Nanobody design against a tail assembly chaperone

The target is a tail assembly chaperone, or possibly one domain of it. Its site is mostly helical, with hydrophobic side chains lying between a basic loop and several acidic residues. All structures and binding effects described here come from computation and await testing at the bench.

Target sequence: MAAKNATPYVHIVEIEGVEKKINLKPFGSVPSGVIRRNRKNPEEGMWEIFEWGAVSEADLAVFDELPLTEVEDLFTAWQEAGQVTVGE

Starting nanobody: DVQLVESGGGLVNPGGSLRLSCAASGRTISTDSMGWFRQAPGKEREFVVAINNLEWEKDAVSLEGRFTISRDNAKNTVYLQINSLRPEDTAVYYCASTRRPNIFRGDSPSSYDYWGQGTLVTVSS

Predicted starting complex, target first:
């Protein structure tokens, strides 16, 4: 585990009028093997990244309620939050 | 505010190969999602192949792997390698880009923000 900022990424969603959280490991900690194995299969790659990134099964349960458009938005936000331009 | 310019189209024989280029200016595209689309006369624009900012690739299954995208960041350019050309590959080929990852929507024209003007590929019958 590369723990260069172990603070989870927290994404807030509204499902059926109820606010819920999805806690994910920092995107920058994603194992390179997850990226490499999925170079030709992006949809499975995204599922594998979320399965790796979810802090708990409860986070996956909330994730499973999201429409696909919100999954893409979550992925974008998570990736952007994990991008650091300072010299780390 | 990126400009995309496709080149490399022309007349080719069936069974041949061709490499199209998409040169970008105005912005570095090294972290963009890039796609190739094509439009034959009288048909809708069709997805060919895409590569996202993680270097993940998606291609149109119906094209049987004959189309390969690649990126040359030093030249701020993406390429489309077309192999085993067939008359039905005759079309105008378009390059497109977006900053979004486009994982699920990479095959949708509406998910791209910038488009080139296209380059014509004609495969003789």

At the start, the binder's CDR2 sets Leu54 against target Phe27, Ile35 and Phe75, lodges Trp56 among target residues including Ile35, Pro42, Met46 and Ile49, and pairs Glu57 with target Arg39 and Lys40. In CDR3, Pro101, Ile103 and Phe104 cover the target around Met46, Glu72 and Phe75. Each mutant is made from and compared with the working design, meaning the best so far.

Mutant 1. Pro101Arg + Ile103Val: predicted binding deteriorates versus the working design. Beforehand, Pro101 rests on target Phe75 and Thr76, and Ile103 on target Pro42, Met46 and Phe75. The replacements exchange a rigid ring for a long, charged side chain and shorten a hydrophobic one. The mutant has no reliably modelled pose, so contacts cannot explain the decline or assign it to either replacement. Neither is kept.

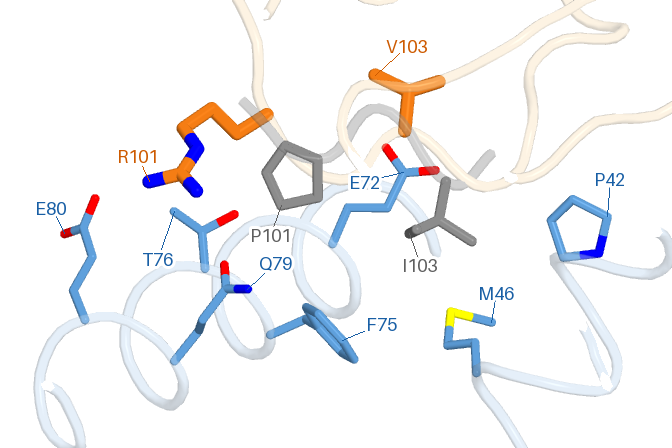
Pro101Arg + Ile103Val near target Pro42, Met46, Phe75 and Thr76, with old side chains gray, new ones orange and target residues blue. Dashes in these pictures mark polar contacts in a single prediction; the text goes by what most predictions agree on, which may be fewer bonds.

Mutant 2. Ile103Val + Phe104Pro, compared with the working design, is predicted to leave affinity about the same. Val103 touches the same target residues as isoleucine, Pro42, Met46 and Phe75. Pro104 keeps target Glu43, Met46 and Glu72 but loses Trp47 and Leu68, and both positions give up their backbone hydrogen bonds to Glu72. Binder Trp56 gains target Phe75, which may partly compensate. The starting design stays.

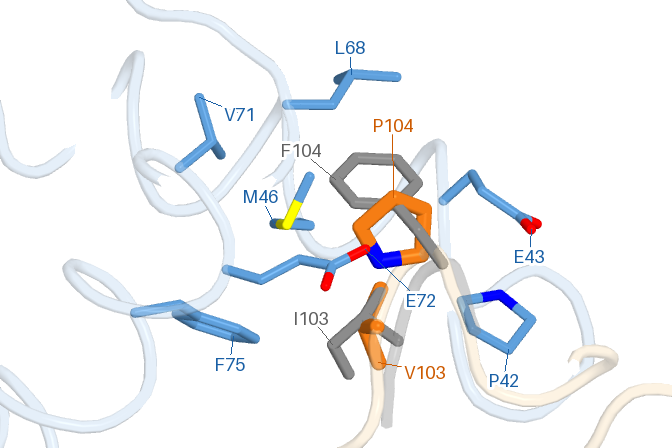
Ile103Val + Phe104Pro beside target Glu43, Met46, Leu68, Glu72 and Phe75.

Mutant 3. The Glu55Gly + Arg105Asp mutant is expected to bind the target better. Position 55 only grazes target Arg39 before and after, while Asp105 puts a negative charge near target Glu72, so the direct contacts do not explain the gain. Elsewhere, binder Trp56 picks up target Phe75 and binder Ile103 picks up target Glu72, as binder Pro101 eases off target Thr76. The loops may be settling differently, perhaps helped by glycine's flexibility. Both replacements carry forward.

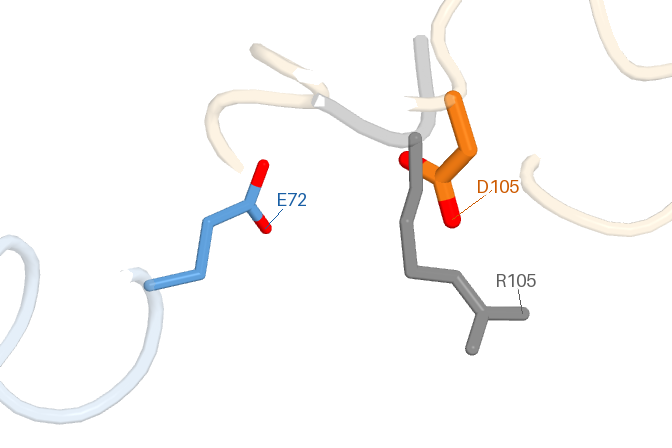
Arg105Asp next to target Glu72.

Mutant 4. Asn53Asp + Leu54Phe + Ile103Arg: computed binding deteriorates sharply. In the working design, Asn53 hydrogen-bonds to target Gln79, Leu54 leans on target Phe75, and Ile103 covers a target patch including Pro42, Met46 and Phe75. The mutant cannot be placed with confidence. Charge on that largely nonpolar patch, extra bulk at 54 and the loss of a hydrogen-bond donor at 53 are all possible causes. The set is dropped.

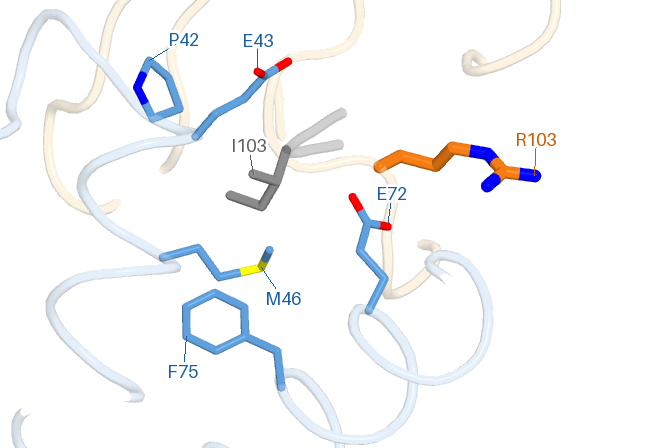
Ile103Arg laid onto the earlier design's pose, with target Pro42, Met46, Glu72 and Phe75.

Mutant 5. Pro101Ala + Asn102Leu + Phe104Leu is predicted to roughly preserve affinity. Ala101 meets target Phe75, and position 102 still just brushes target Glu72. Leu104 loses target Trp47 but retains phenylalanine's other contacts, suggesting that an aromatic ring is optional here. Binder Asp105 gains a backbone hydrogen bond to target Glu72, while binder Trp56 and Ile103 shed some packing. The working design is unchanged.

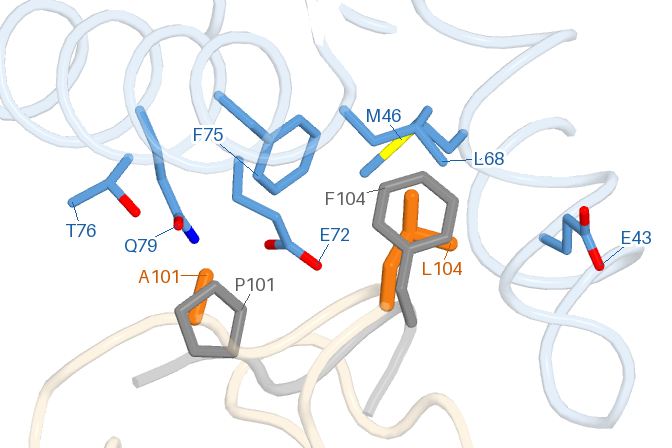
Pro101Ala + Phe104Leu with target Met46, Leu68, Glu72 and Phe75.

Mutant 6. With Trp56Ser + Phe104Lys, the nanobody is expected to bind far worse. Trp56 normally hydrogen-bonds to the backbone of target Ile35 and fills the space around target Pro42, Gly45, Met46 and Ile49. Phe104 lies against target Met46, Trp47 and Leu68. No dependable pose emerges. Serine is probably too small for the first surface and lysine may be too polar for the second, though their effects cannot be separated. Both are discarded.

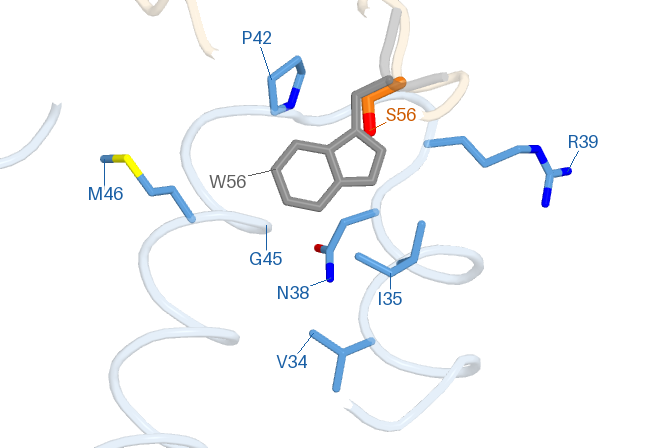
Trp56Ser laid onto the earlier design's pose, among target Ile35, Asn38, Pro42 and Met46.

Mutant 7. Glu57Thr: predicted binding improves over the working design. Glutamate forms a salt bridge with target Lys40 and a backbone-to-backbone hydrogen bond with target Arg39. Threonine gives up Lys40, keeps the backbone pairing and adds a hydrogen bond to the Arg39 backbone. Binder Lys58 also settles onto target Pro42. This isolated replacement suggests that a close fit to the loop is worth more than the salt bridge. Thr57 is adopted.

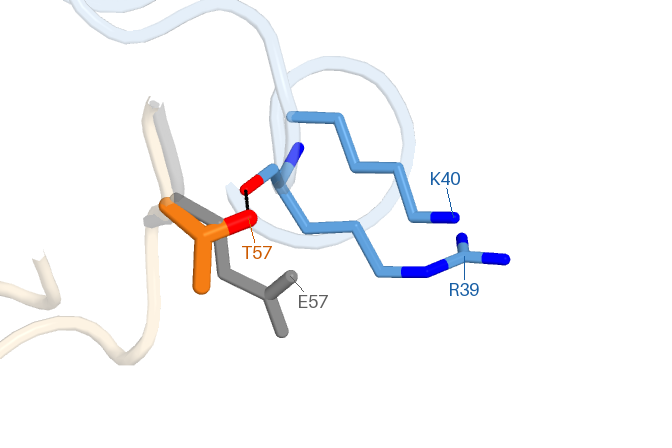
Glu57Thr beside target Arg39 and Lys40.

Mutant 8. Asn102Asp + Ser108Arg, compared with the working design, is predicted to reduce affinity greatly. The backbone hydrogen bond from Asn102 to target Glu72 gives way to an acid close to that glutamate. The pose shifts: binder Leu54 and Pro101 leave target Phe75, and binder Phe104 moves onto it. Position 108 has no consistent contact either way. Repulsion at 102 is plausible but unproven, particularly as Asp105 is tolerated near the same glutamate. Neither replacement is kept.

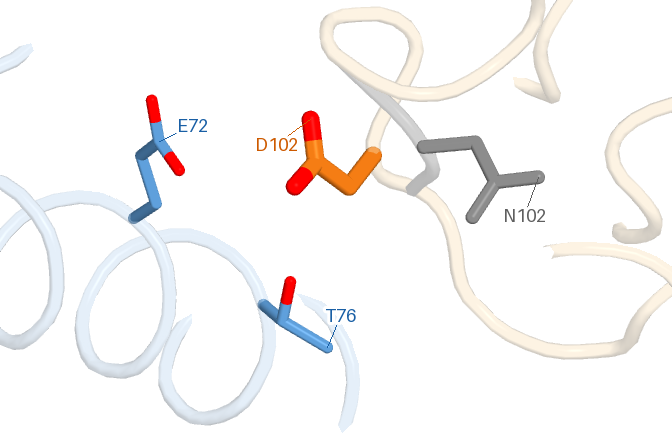
Asn102Asp near target Glu72 and Thr76, with the old binder laid onto the new pose.

Mutant 9. The Gly55Glu + Thr57Glu mutant is modelled as binding worse. Both starting glutamates return. Glu55 hardly reaches target Arg39, whereas Glu57 forms salt bridges with target Arg39 and Lys40. However, threonine's extra hydrogen bond disappears, as does the packing of binder Lys58 on target Pro42 and binder Ile103 on target Phae-ring residue Phe75. Matching the loop's charge apparently fails to repay those losses. Gly55 and Thr57 stay.

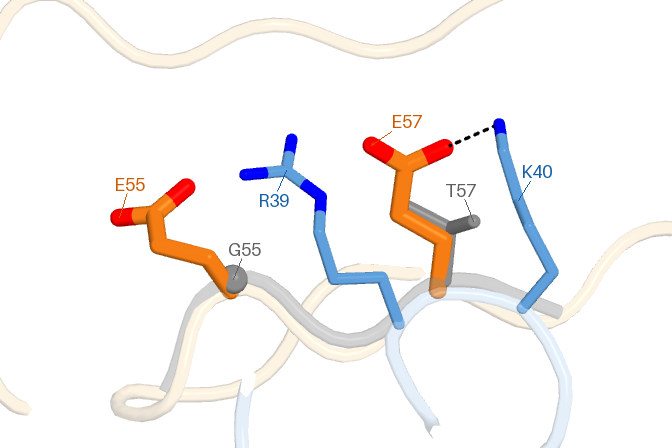
Gly55Glu + Thr57Glu with target Arg39 and Lys40.

Mutant 10. Leu54Val + Pro101Asn: computed binding falls far below that of the working design. Val54 retains target Phe27 and Phe75 and adds Ile35. Asn101 keeps target Phe75 and adds hydrogen bonds to Thr76 and Gln79. Against these gains, binder Asn102 loses its backbone hydrogen bond to target Glu72. The contacts do not account for so large a decline, and the pair is dropped.

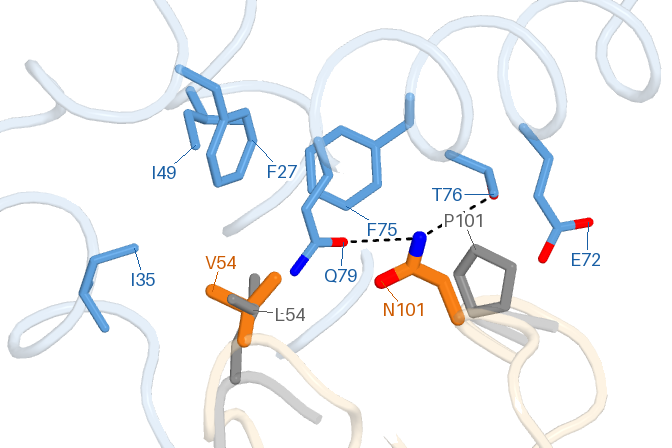
Leu54Val + Pro101Asn among target Phe27, Ile35, Phe75, Thr76 and Gln79.

Mutant 11. Gly55Leu + Lys58Pro is predicted to weaken affinity severely. Gly55 has only a glancing contact with target Arg39, and Lys58 rests on target Pro42. The mutant's placement is uncertain, leaving no new contacts to compare. Removing glycine and introducing proline both restrict the backbone, which could distort the loop that presents binder Trp56. The working design stands.

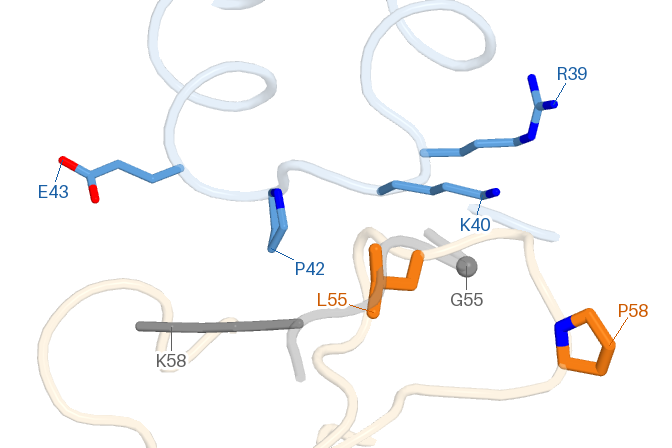
Gly55Leu + Lys58Pro near target Arg39, Lys40, Pro42 and Glu43.

Mutant 12. With Thr57Ala + Lys58Tyr + Asn102Leu, expected binding is far worse. Thr57 bonds to the backbone of target Arg39, Lys58 touches target Pro42, and Asn102 has its backbone bond to target Glu72. No trustworthy pose shows what replaces these. Since Leu102 is tolerated in mutant 5, suspicion falls more on the missing hydroxyl at 57, the ring at 58 or their combination. None carries forward.

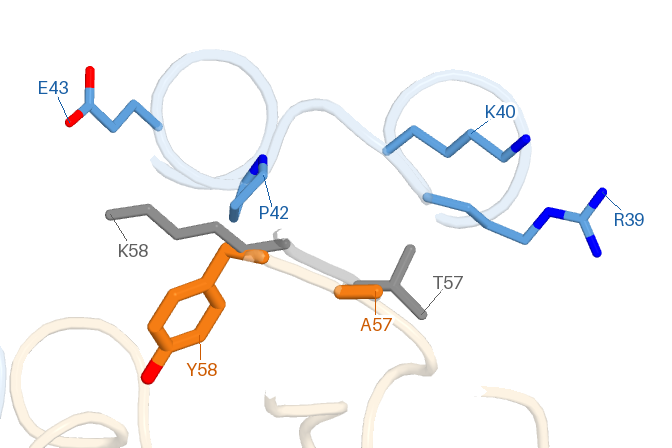
Thr57Ala + Lys58Tyr near target Arg39, Lys40, Pro42 and Glu43.

Mutant 13. Thr57Tyr + Asn102Tyr + Ser108Glu: predicted binding improves over the working design. Tyr57 keeps the backbone pairing with target Arg39 and trades threonine's extra bond for packing against Arg39 and Lys40. Tyr102 covers target Pro42, Met46 and Phe75, a nonpolar surface suited to a ring, taking over Pro42 and Met46 from binder Ile103. Binder Pro101 gains target Thr76 and Gln79, while Glu108 makes no lasting contact. The tyrosines look the likelier contributors, but no replacement is isolated. All three are adopted.

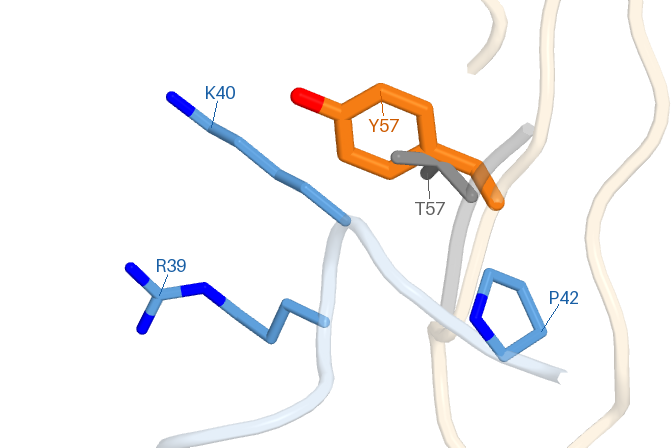
Thr57Tyr beside target Arg39, Lys40 and Pro42.

Mutant 14. Arg100Lys + Pro101Arg, compared with the working design, is predicted to enhance affinity. Lys100 preserves the salt bridges to target Glu72 and Asp73 and adds packing against Glu72. Arg101 retains proline's contacts with target Phe75, Thr76 and Gln79, adding a backbone hydrogen bond to Thr76 and hydrogen bonds to Gln79 and Gln83. Its length and donor groups seem to suit this polar stretch of helix. The same replacement is part of the decline in mutant 1, so its value probably depends on its neighbours. Both are kept.

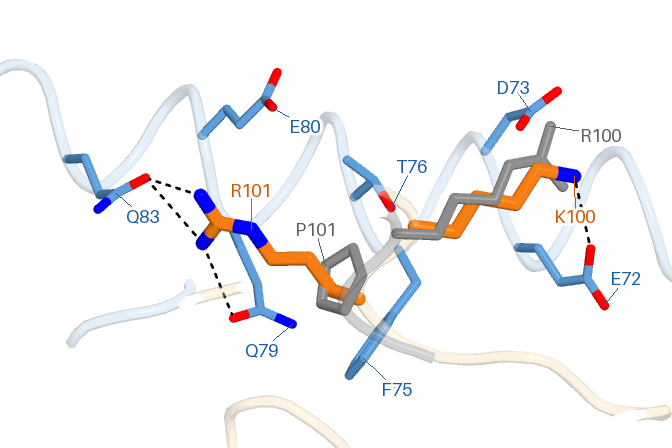
Arg100Lys + Pro101Arg along target Glu72, Asp73, Thr76, Gln79 and Gln83.

Mutant 15. The Trp56Leu + Lys58Tyr mutant is expected to bind far worse. Trp56 spans the target from Ile35 to Ile49, whereas Lys58 now only skims target Pro42. No convincing pose is found. Leucine can supply neither the indole's breadth nor its hydrogen-bond donor, which is a likely cause, although Tyr58 also features in the steep decline of mutant 12. Both are discarded.

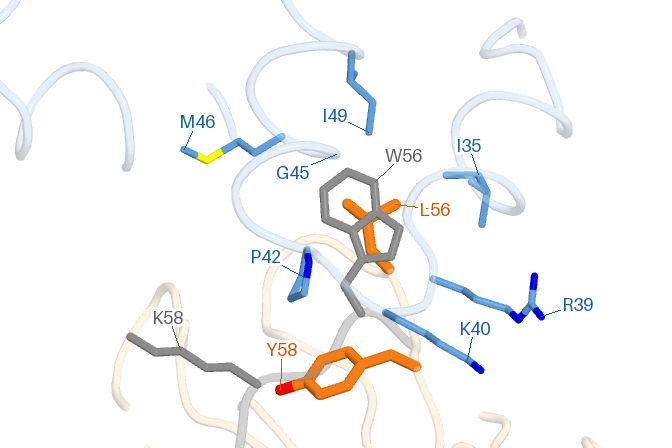
Trp56Leu + Lys58Tyr among target Ile35, Pro42, Met46 and Ile49.

Mutant 16. Trp56Tyr + Tyr57Asp + Arg101Thr: modelled binding deteriorates steeply. The replacements shrink the ring beside target Ile35 and Met46, substitute an acid for the ring on target Lys40, and shorten the side chain that reaches target Gln79 and Gln83. Several contacts may weaken together, but without a reliable pose the loss cannot be apportioned. The working design is retained.

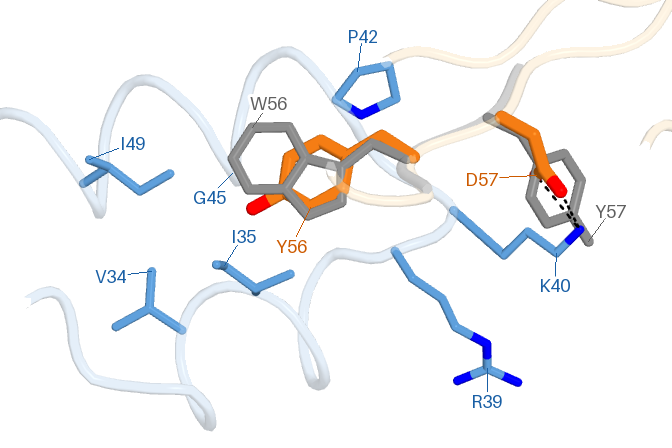
Trp56Tyr + Tyr57Asp with target Ile35, Arg39, Lys40 and Ile49.

The best design overall is mutant 14, which has a confidently modelled interface and is predicted to bind far better than the start. It carries Glu55Gly + Glu57Tyr + Arg100Lys + Pro101Arg + Asn102Tyr + Arg105Asp + Ser108Glu.

Final nanobody: DVQLVESGGGLVNPGGSLRLSCAASGRTISTDSMGWFRQAPGKEREFVVAINNLGWYKDAVSLEGRFTISRDNAKNTVYLQINSLRPEDTAVYYCASTRKRYIFDGDEPSSYDYWGQGTLVTVSS

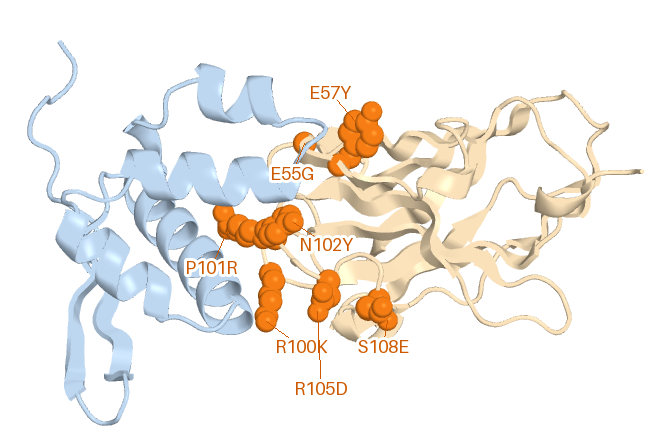
The whole final complex, with the target pale blue, the binder pale orange and side chains that differ from the start as orange spheres.

In CDR2, the predictions favor tryptophan at 56, set among target Ile35, Pro42, Met46 and Ile49. Binder Leu54 supports it on target Phe27 and Ile35, and binder Asn53 bonds to target Gln79. Position 57 should pair with the backbone of target Arg39, with threonine or tyrosine preferred to glutamate, and glycine appears to suit 55.

In CDR3, they favor a positive side chain at 100 for target Glu72 and Asp73, a long hydrogen-bond donor at 101 for target Gln79 and Gln83, and an aromatic ring at 102 for target Pro42, Met46 and Phe75, best treated as a set. Position 104 accepts several nonpolar side chains beside target Met46.

The predictions argue against replacing Trp56, stiffening the loop around it, or placing tyrosine at 58, an acid at 102 or arginine at 103, and both mutants that replace Leu54 fare poorly. Each of these cautions rests on combined replacements. Added salt bridges or hydrogen bonds do not by themselves ensure better predicted binding to this target.